User: The target is a DUF6950 family protein from unclassified Devosia, possibly a single domain of it.

Target sequence: MSDLVTQHLRRWATTDFIWGETDCLMVLADYVLDRLGVDGAAHLRGRYRDRESCVALTGLDKGHEPVVAACCEIAGLARTIAPIRGDIGVLRLRKLEFGGLCLGDRWAAKTLDGLMMFDRPEIVAAWAVRG

Starting minibinder: DFSDLFSGKIPGVEFIVNIDSPEKAKAHIERWVKGFEEEGLSPKLVAKLKELLANDELIKSLSIEQLRAVGRRAMSADYEVLDAQQ

Modelled complex:
Amino acid sequence: MSDLVTQHLRRWATTDFIWGETDCLMVLADYVLDRLGVDGAAHLRGRYRDRESCVALTGLDKGHEPVVAACCEIAGLARTIAPIRGDIGVLRLRKLEFGGLCLGDRWAAKTLDGLMMFDRPEIVAAWAVRG
Amino acid sequence: DFSDLFSGKIPGVEFIVNIDSPEKAKAHIERWVKGFEEEGLSPKLVAKLKELLANDELIKSLSIEQLRAVGRRAMSADYEVLDAQQ
């Protein structure tokens, strides 16, 4: 049996990275939309086409957390300090930040080169996606 | 000898590299070479990747998993450089 987290993870692993459509932010928004029926990134979806236009529109180069938090607020998601499988967040590895999906013990992020999975990333912030 | 391209690991991180064809592999490798050259990083790795790019027959003969391993090797080198700059 395949839960929604697994279904999206499989999709992330097999689709190209397309700015504004299937990038690290949009794939999280797609998951929340699929699970809760709310698109926290509707104001950004399809509004940029490359790294430069993404950065210009969102300020993502200054940190992932403010951008993801704004989208989570639109989607009505509460912050959590105890994320579980299916919650989303902002991860940090050294100096790099990633939007991520909690798998339980691990976290996943969609990147330009494919799917990264992290055993014990630093969690900058997390939001509950329950329903 | 291309055996080094199939090694490399970042502790606690797994990559499922988005390569499912020789064409995608070449596109990724070209992007990595460009990025490393722009930063002046990892010249030995860059030279080996360029050697691979020039050898279409070799790329076509490699399994998809071997091609994905090249991506993991490139990403591990990226982390090694960032570590050293700390």

All structures and outcomes here are model predictions, untested by experiment.

The first design is F15Y/R31K. The binder's strand residue Phe15 rests on the target's Met116, and its helical Arg31 forms a salt bridge with the target's Asp113. How does it fare?

Expert: It scores below the starting sequence. No reliable bound arrangement emerges, so the new contacts are unknown, and neither the added hydroxyl nor the shorter positive side chain can be blamed alone.

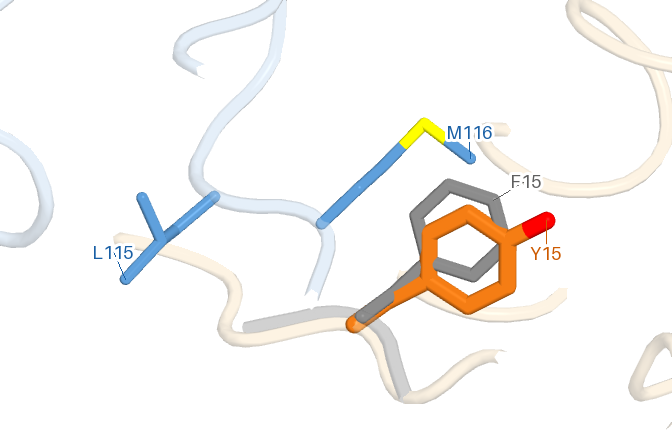
F15Y near the target's Leu115 and Met116, with the old side chain gray, the new one orange and target residues blue. Only one of the repeated predictions is pictured each time, with dashes for its possible hydrogen bonds; a bond that most other predictions lack is treated as absent in the text.

User: What about E14M? In the binder's strand, Glu14 forms a salt bridge with the target's Arg106, and both packs against and pairs backbones with its Met117.

Expert: That brings a large predicted loss. The model cannot place this binder with confidence, but methionine has no charge to offer Arg106, which may be the cause.

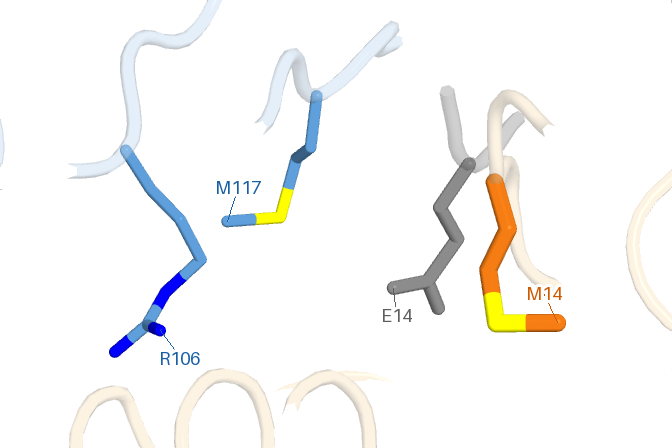
E14M beside the target's Arg106 and Met117.

User: And E14G, which removes that same side chain entirely?

Expert: It ranks lower, though the drop is smaller than with methionine. Its placement is also uncertain. Both swaps remove the acid, suggesting that the pairing with Arg106 matters, and the starting sequence remains the parent sequence.

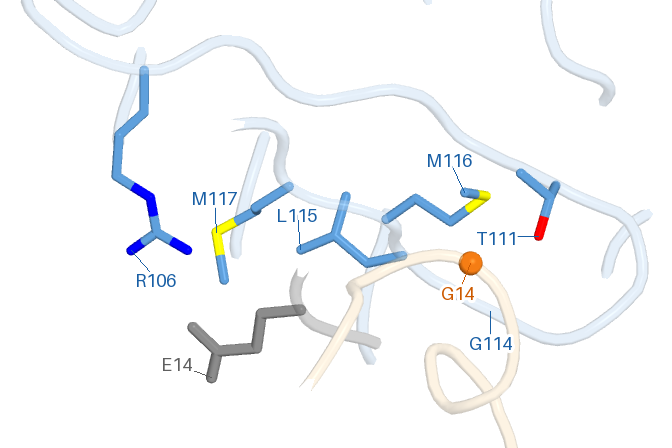
E14G laid onto the earlier pose, near the target's Arg106 and Met117.

User: In the binder's last helix, Asp83 lies against the target's Arg94 and forms a salt bridge with it. What does D83Y do?

Expert: The score is essentially unchanged, and the swap is not kept. Tyr83 still leans on Arg94 without the charge pairing, so that bridge seems dispensable, or else the ring makes up for it.

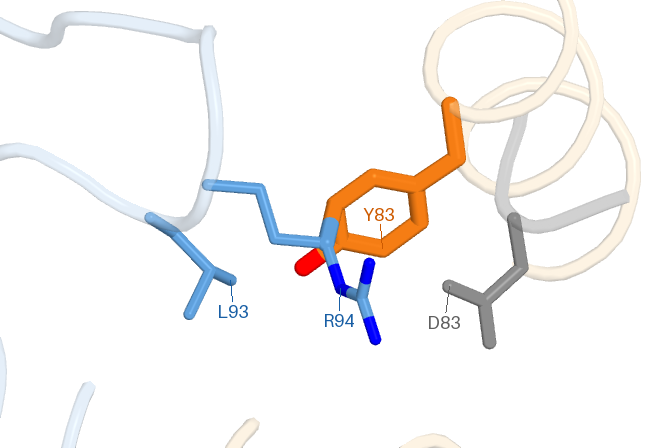
D83Y by the target's Leu93 and Arg94, with the old binder laid onto the new pose.

User: How about replacing that aspartate with leucine, D83L?

Expert: This is predicted to boost binding, and it becomes the parent sequence. Leu83 nestles against the target's Leu93, Arg94 and Leu96, probably covering a greasy patch that suits an acid poorly. The gain comes even though the binder's Asn18 and Lys24 lose their polar links to the target's Asp16.

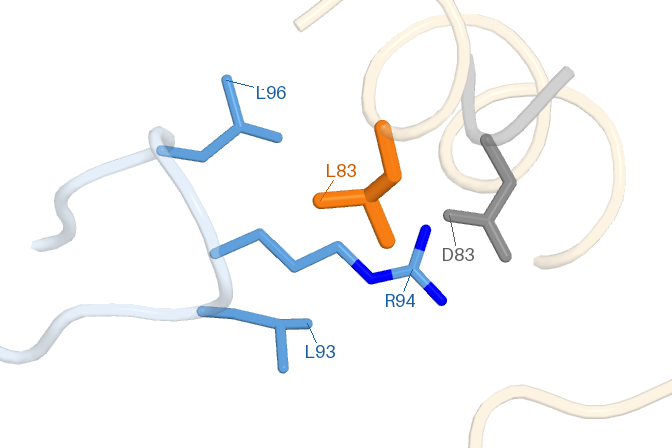
D83L among the target's Leu93, Arg94 and Leu96, with the old binder laid onto the new pose.

User: Next is N18Q. The binder's loop residue Asn18 touches the target's Thr14 and hydrogen-bonds to the backbones of its Thr15 and Asp113.

Expert: The design scores below the parent sequence. Gln18 keeps those contacts and adds hydrogen bonds to the target's Thr14 backbone and Asp16, while the binder's Lys24 regains its bridge. The contacts don't explain the loss.

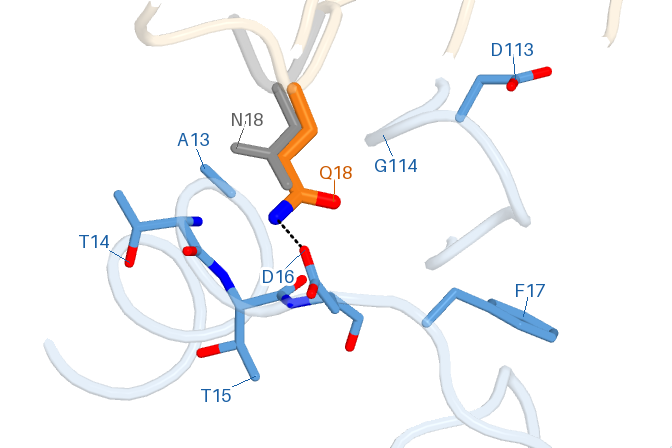
N18Q near the target's Thr14, Thr15, Asp16 and Asp113.

User: Tyr79, in the binder's last helix, sits against the target's Leu96, Phe98 and Met116. What happens with Y79F?

Expert: Affinity is expected to fall. Phe79 contacts the target's Leu93 instead, and the binder's Leu83 comes away from Leu93 and Arg94. The hydroxyl may help position the ring and its helix, although it has no evident hydrogen bond to the target.

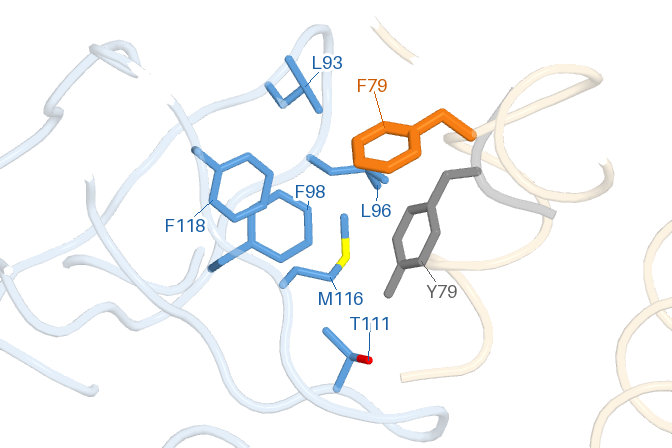
Y79F among the target's Leu93, Leu96, Phe98 and Met116.

User: And H28K? His28, in the binder's second helix, touches and hydrogen-bonds to the target's Asp113.

Expert: It gives a predicted gain and joins D83L in the parent sequence. Lys28 makes a salt bridge with Asp113. Histidine is mostly neutral at physiological pH, so a full positive charge likely complements this acid better.

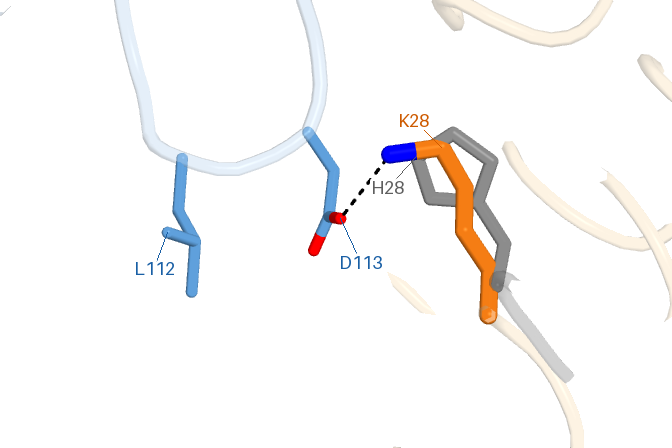
H28K beside the target's Leu112 and Asp113.

User: The binder's strand residue Val13 packs against the target's Met116 and Phe118. How does V13M compare?

Expert: It ranks lower. Met13 keeps both partners and reaches the target's Leu93, but the binder's Ile16 loses its packing with Met117. Valine's branched shape favors strands, so a long, flexible replacement may unsettle this one.

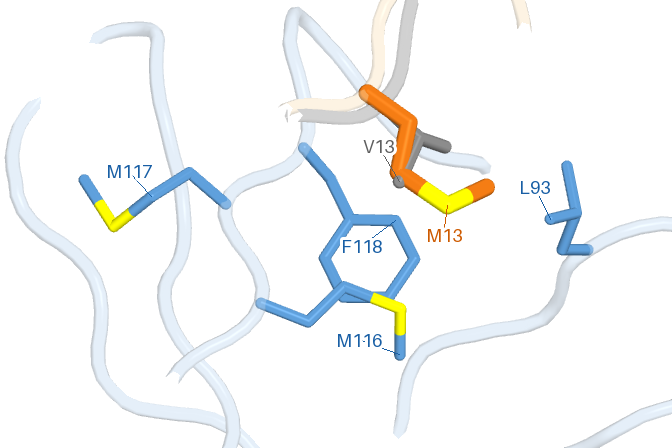
V13M near the target's Leu93, Met116, Met117 and Phe118.

User: Just before that strand, the binder's Gly12 shares a backbone hydrogen bond with the target's Asp119. What about G12A?

Expert: The swap is predicted to diminish binding. Ala12 keeps the bond, so the contacts offer no explanation. Possibly the loop needs backbone angles that glycine adopts more easily.

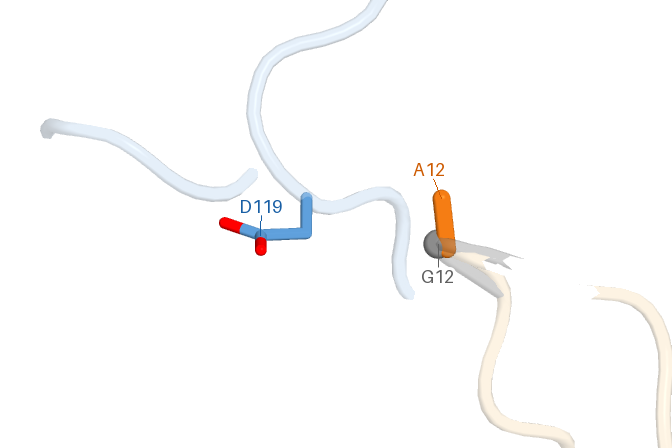
G12A next to the target's Asp119.

User: R68Q changes a helical binder residue with no lasting target contact. What is the result?

Expert: It scores about level with the parent sequence and is not carried forward. Gln68 also stays clear of the target, so the charge here probably matters little.

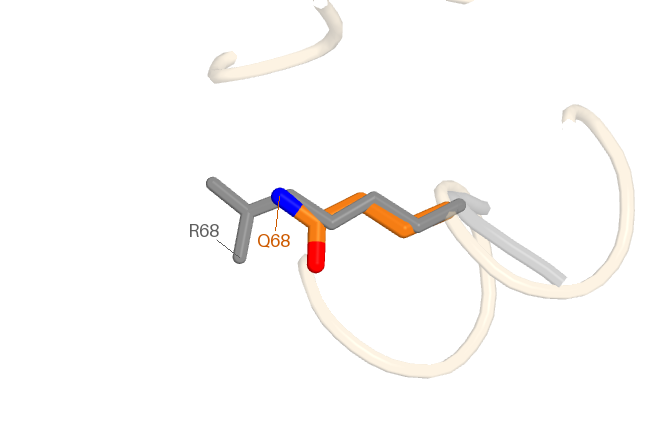
R68Q, with no target residue close enough to draw.

User: What does L83M do, given the binder's Leu83 against the target's Leu93, Arg94 and Leu96?

Expert: It is expected to reduce affinity. Met83 only grazes Leu96, and the binder's Tyr79 and Val13 lose touch with the target's Phe98 and Met116, respectively. The patch seems to prefer leucine's branched shape, beyond hydrophobicity alone.

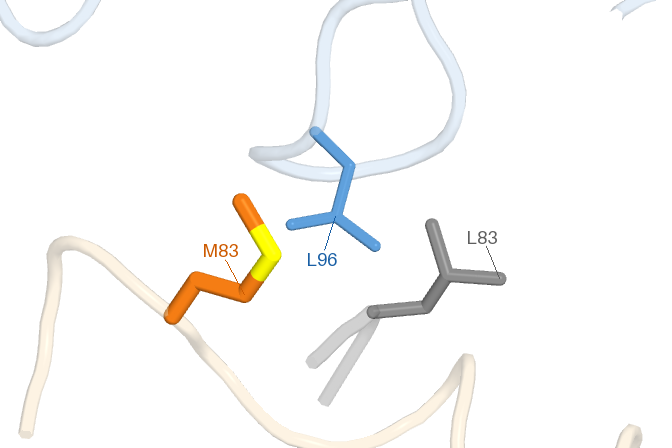
L83M by the target's Leu96, with the old binder laid onto the new pose.

User: Now R31L, at the binder arginine that bridges to the target's Asp113.

Expert: The outcome is a predicted loss. Leu31 makes no stable target contact, the binder's Lys28 switches from Asp113 to the target's Asp16, and Asn18 loses its backbone bond to Asp113. Arginine may therefore help organize the neighboring contacts around that acid.

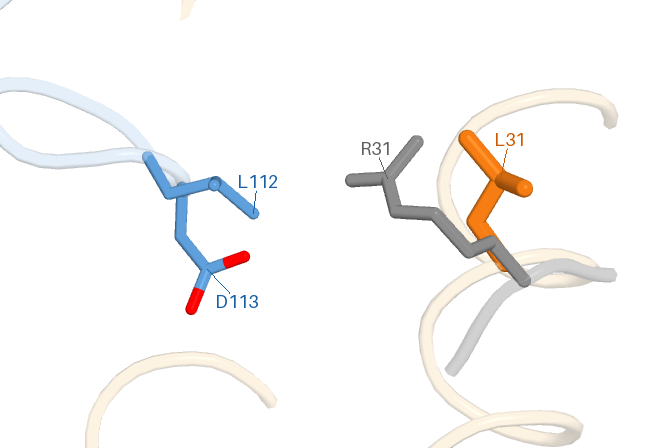
R31L near the target's Leu112 and Asp113.

User: In this parent sequence, Lys24 of the binder's second helix forms a salt bridge with the target's Asp16. How does K24N fare?

Expert: It scores far below the parent sequence. Asn24 has no persistent target contact, while the binder's Asn18 and Leu83 let go of the target's Thr15 and Leu96, respectively. Losing the positive charge is a likely cause, though the D83L design gains without this bridge, so the lysine may do more than make one pairing.

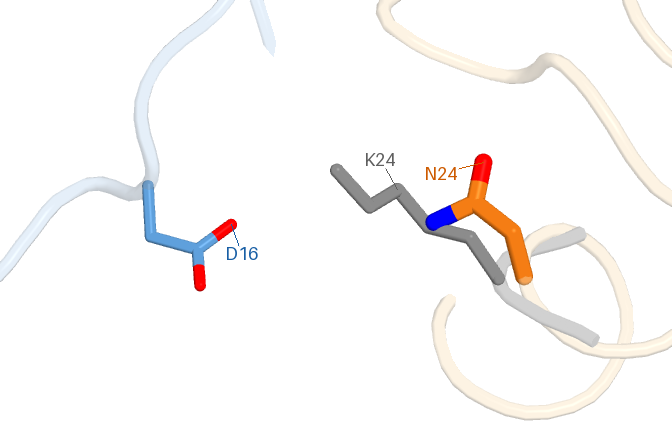
K24N near the target's Asp16.

User: What about L83Y, putting a ring where the binder's leucine meets the target's Leu93, Arg94 and Leu96?

Expert: This design ranks lower. Tyr83 touches Leu93 and Arg94 but misses Leu96. That fits tyrosine's earlier tie with aspartate, and suggests that a flat ring fills the patch less well than leucine.

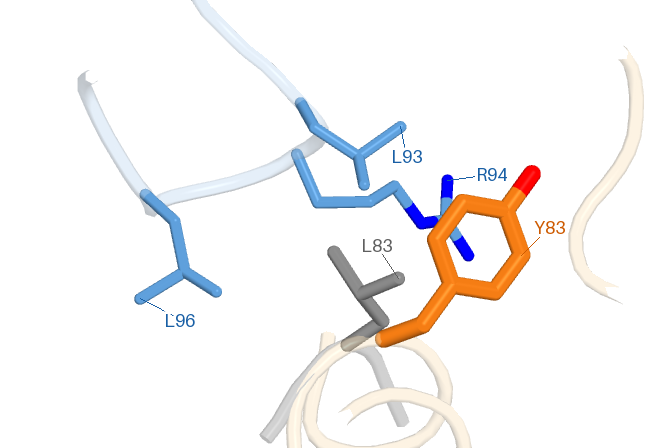
L83Y among the target's Leu93, Arg94 and Leu96.

User: Next comes V17P/E80D. The binder's strand residue Val17 just brushes the target's Asp113, and Glu80, in its last helix, has no regular target contact.

Expert: The pair is expected to enhance affinity, and both swaps enter the parent sequence. Pro17 lightly touches the target's Asp113 and Gly114, while Asp80 lies against Arg94 and forms a salt bridge. The binder's Asn18 also regains its hydrogen bond to Asp16, though some hydrophobic packing is lost elsewhere. The new bridge may help, or proline may stiffen the strand's end, but their effects cannot be separated.

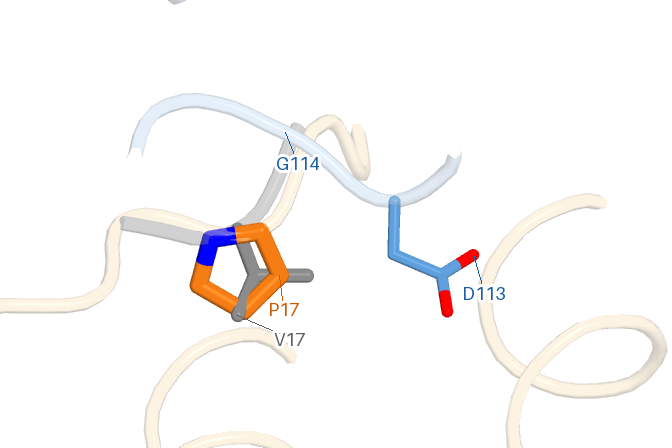
V17P beside the target's Asp113 and Gly114.

User: And K24E, at the binder lysine paired with the target's Asp16?

Expert: Binding is predicted to diminish sharply. Glu24 puts a negative charge close to Asp16, likely replacing attraction with repulsion, and the binder's Leu83 slips off the target's Leu93 and Arg94. Together with K24N, this points to a need for positive charge here.

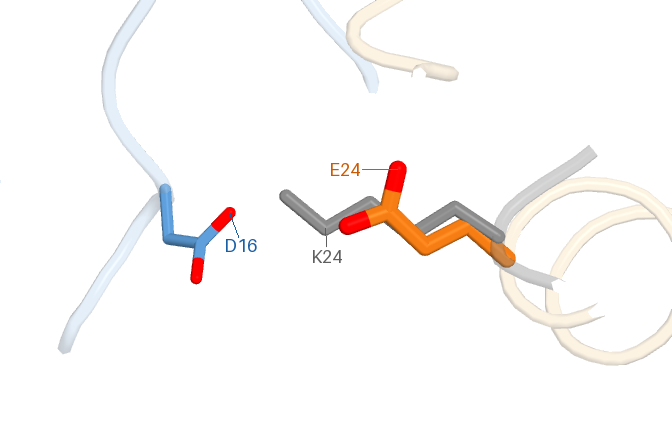
K24E near the target's Asp16.

User: How about A84Y/Q86I? The binder's helical Ala84 skims the target's Leu96. Its terminal Gln86 packs on the target's Phe98, Thr111 and Asp113, and hydrogen-bonds to Thr111, Asp113 and the backbone at Leu112 and Asp113.

Expert: It scores below the parent sequence. Tyr84 rests on the target's Arg51 and Leu96, Ile86 makes only faint contact with Arg51, and the binder's Asp80 and Leu83 lose their packing on Arg94. Losing glutamine's hydrogen bonds is a plausible cause, but the bulky tyrosine could equally displace the helix end.

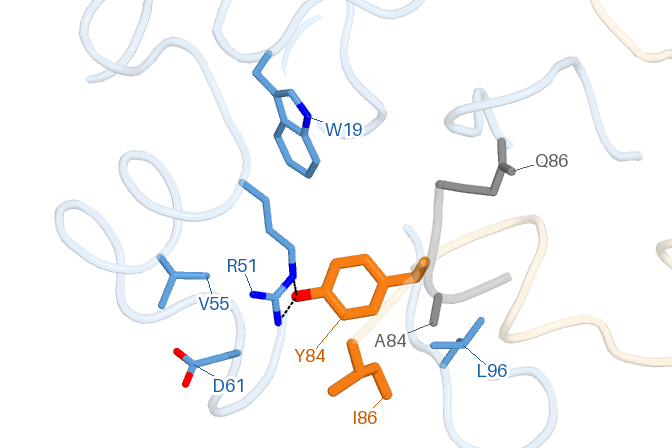
A84Y/Q86I near the target's Arg51 and Leu96, with the old binder laid onto the new pose.

User: Which design is best overall, and what does this target want from a binder?

Expert: The best carries V17P/H28K/E80D/D83L. It ranks far higher than the start, and its interface is predicted with confidence.

Final sequence: DFSDLFSGKIPGVEFIPNIDSPEKAKAKIERWVKGFEEEGLSPKLVAKLKELLANDELIKSLSIEQLRAVGRRAMSADYDVLLAQQ

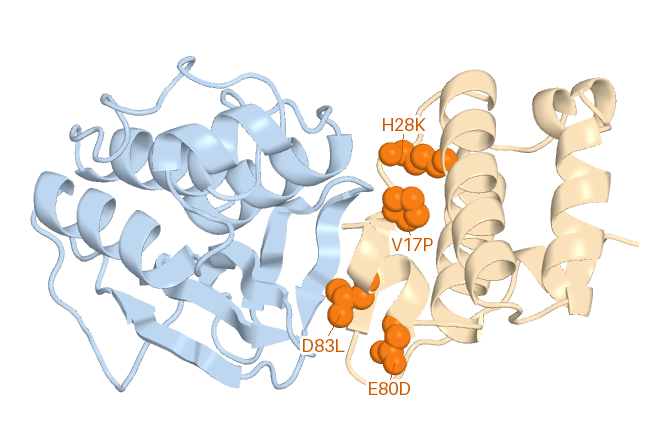
The final complex, with the target pale blue, the binder pale orange and side chains that differ from the start as orange spheres.

The predictions favor a binder strand that pairs backbones with the target's Leu115 and Met117. Along it, the binder's Val13, Phe15 and Ile16 cover the hydrophobic stretch from the target's Leu115 to Phe118, and Glu14 supplies an acid for Arg106. In the flanking binder loops, Gly12 and Asn18 are preferred over the slightly larger residues tried.

They also favor positive charges on the binder's second helix, with Lys24 facing the target's Asp16, and Lys28 and Arg31 facing its Asp113. The binder's Trp32 bonds to Asp113 too, but is never varied.

On the binder's last helix, leucine is the best residue tried at position 83, meeting the target's Leu93, Arg94, Leu96 and Phe98 in the final model. Tyrosine is preferred to phenylalanine at 79. Asp80, opposite the target's Arg94, is supported only together with Pro17, and the hydrogen-bonding Gln86 only together with Ala84.

Above all, the predictions argue against removing the charge at binder positions 14 or 24, or reversing it at 24. They also disfavor leucine at 31, methionine at 13, and methionine or tyrosine in place of Leu83, even where the replacement reaches a new partner.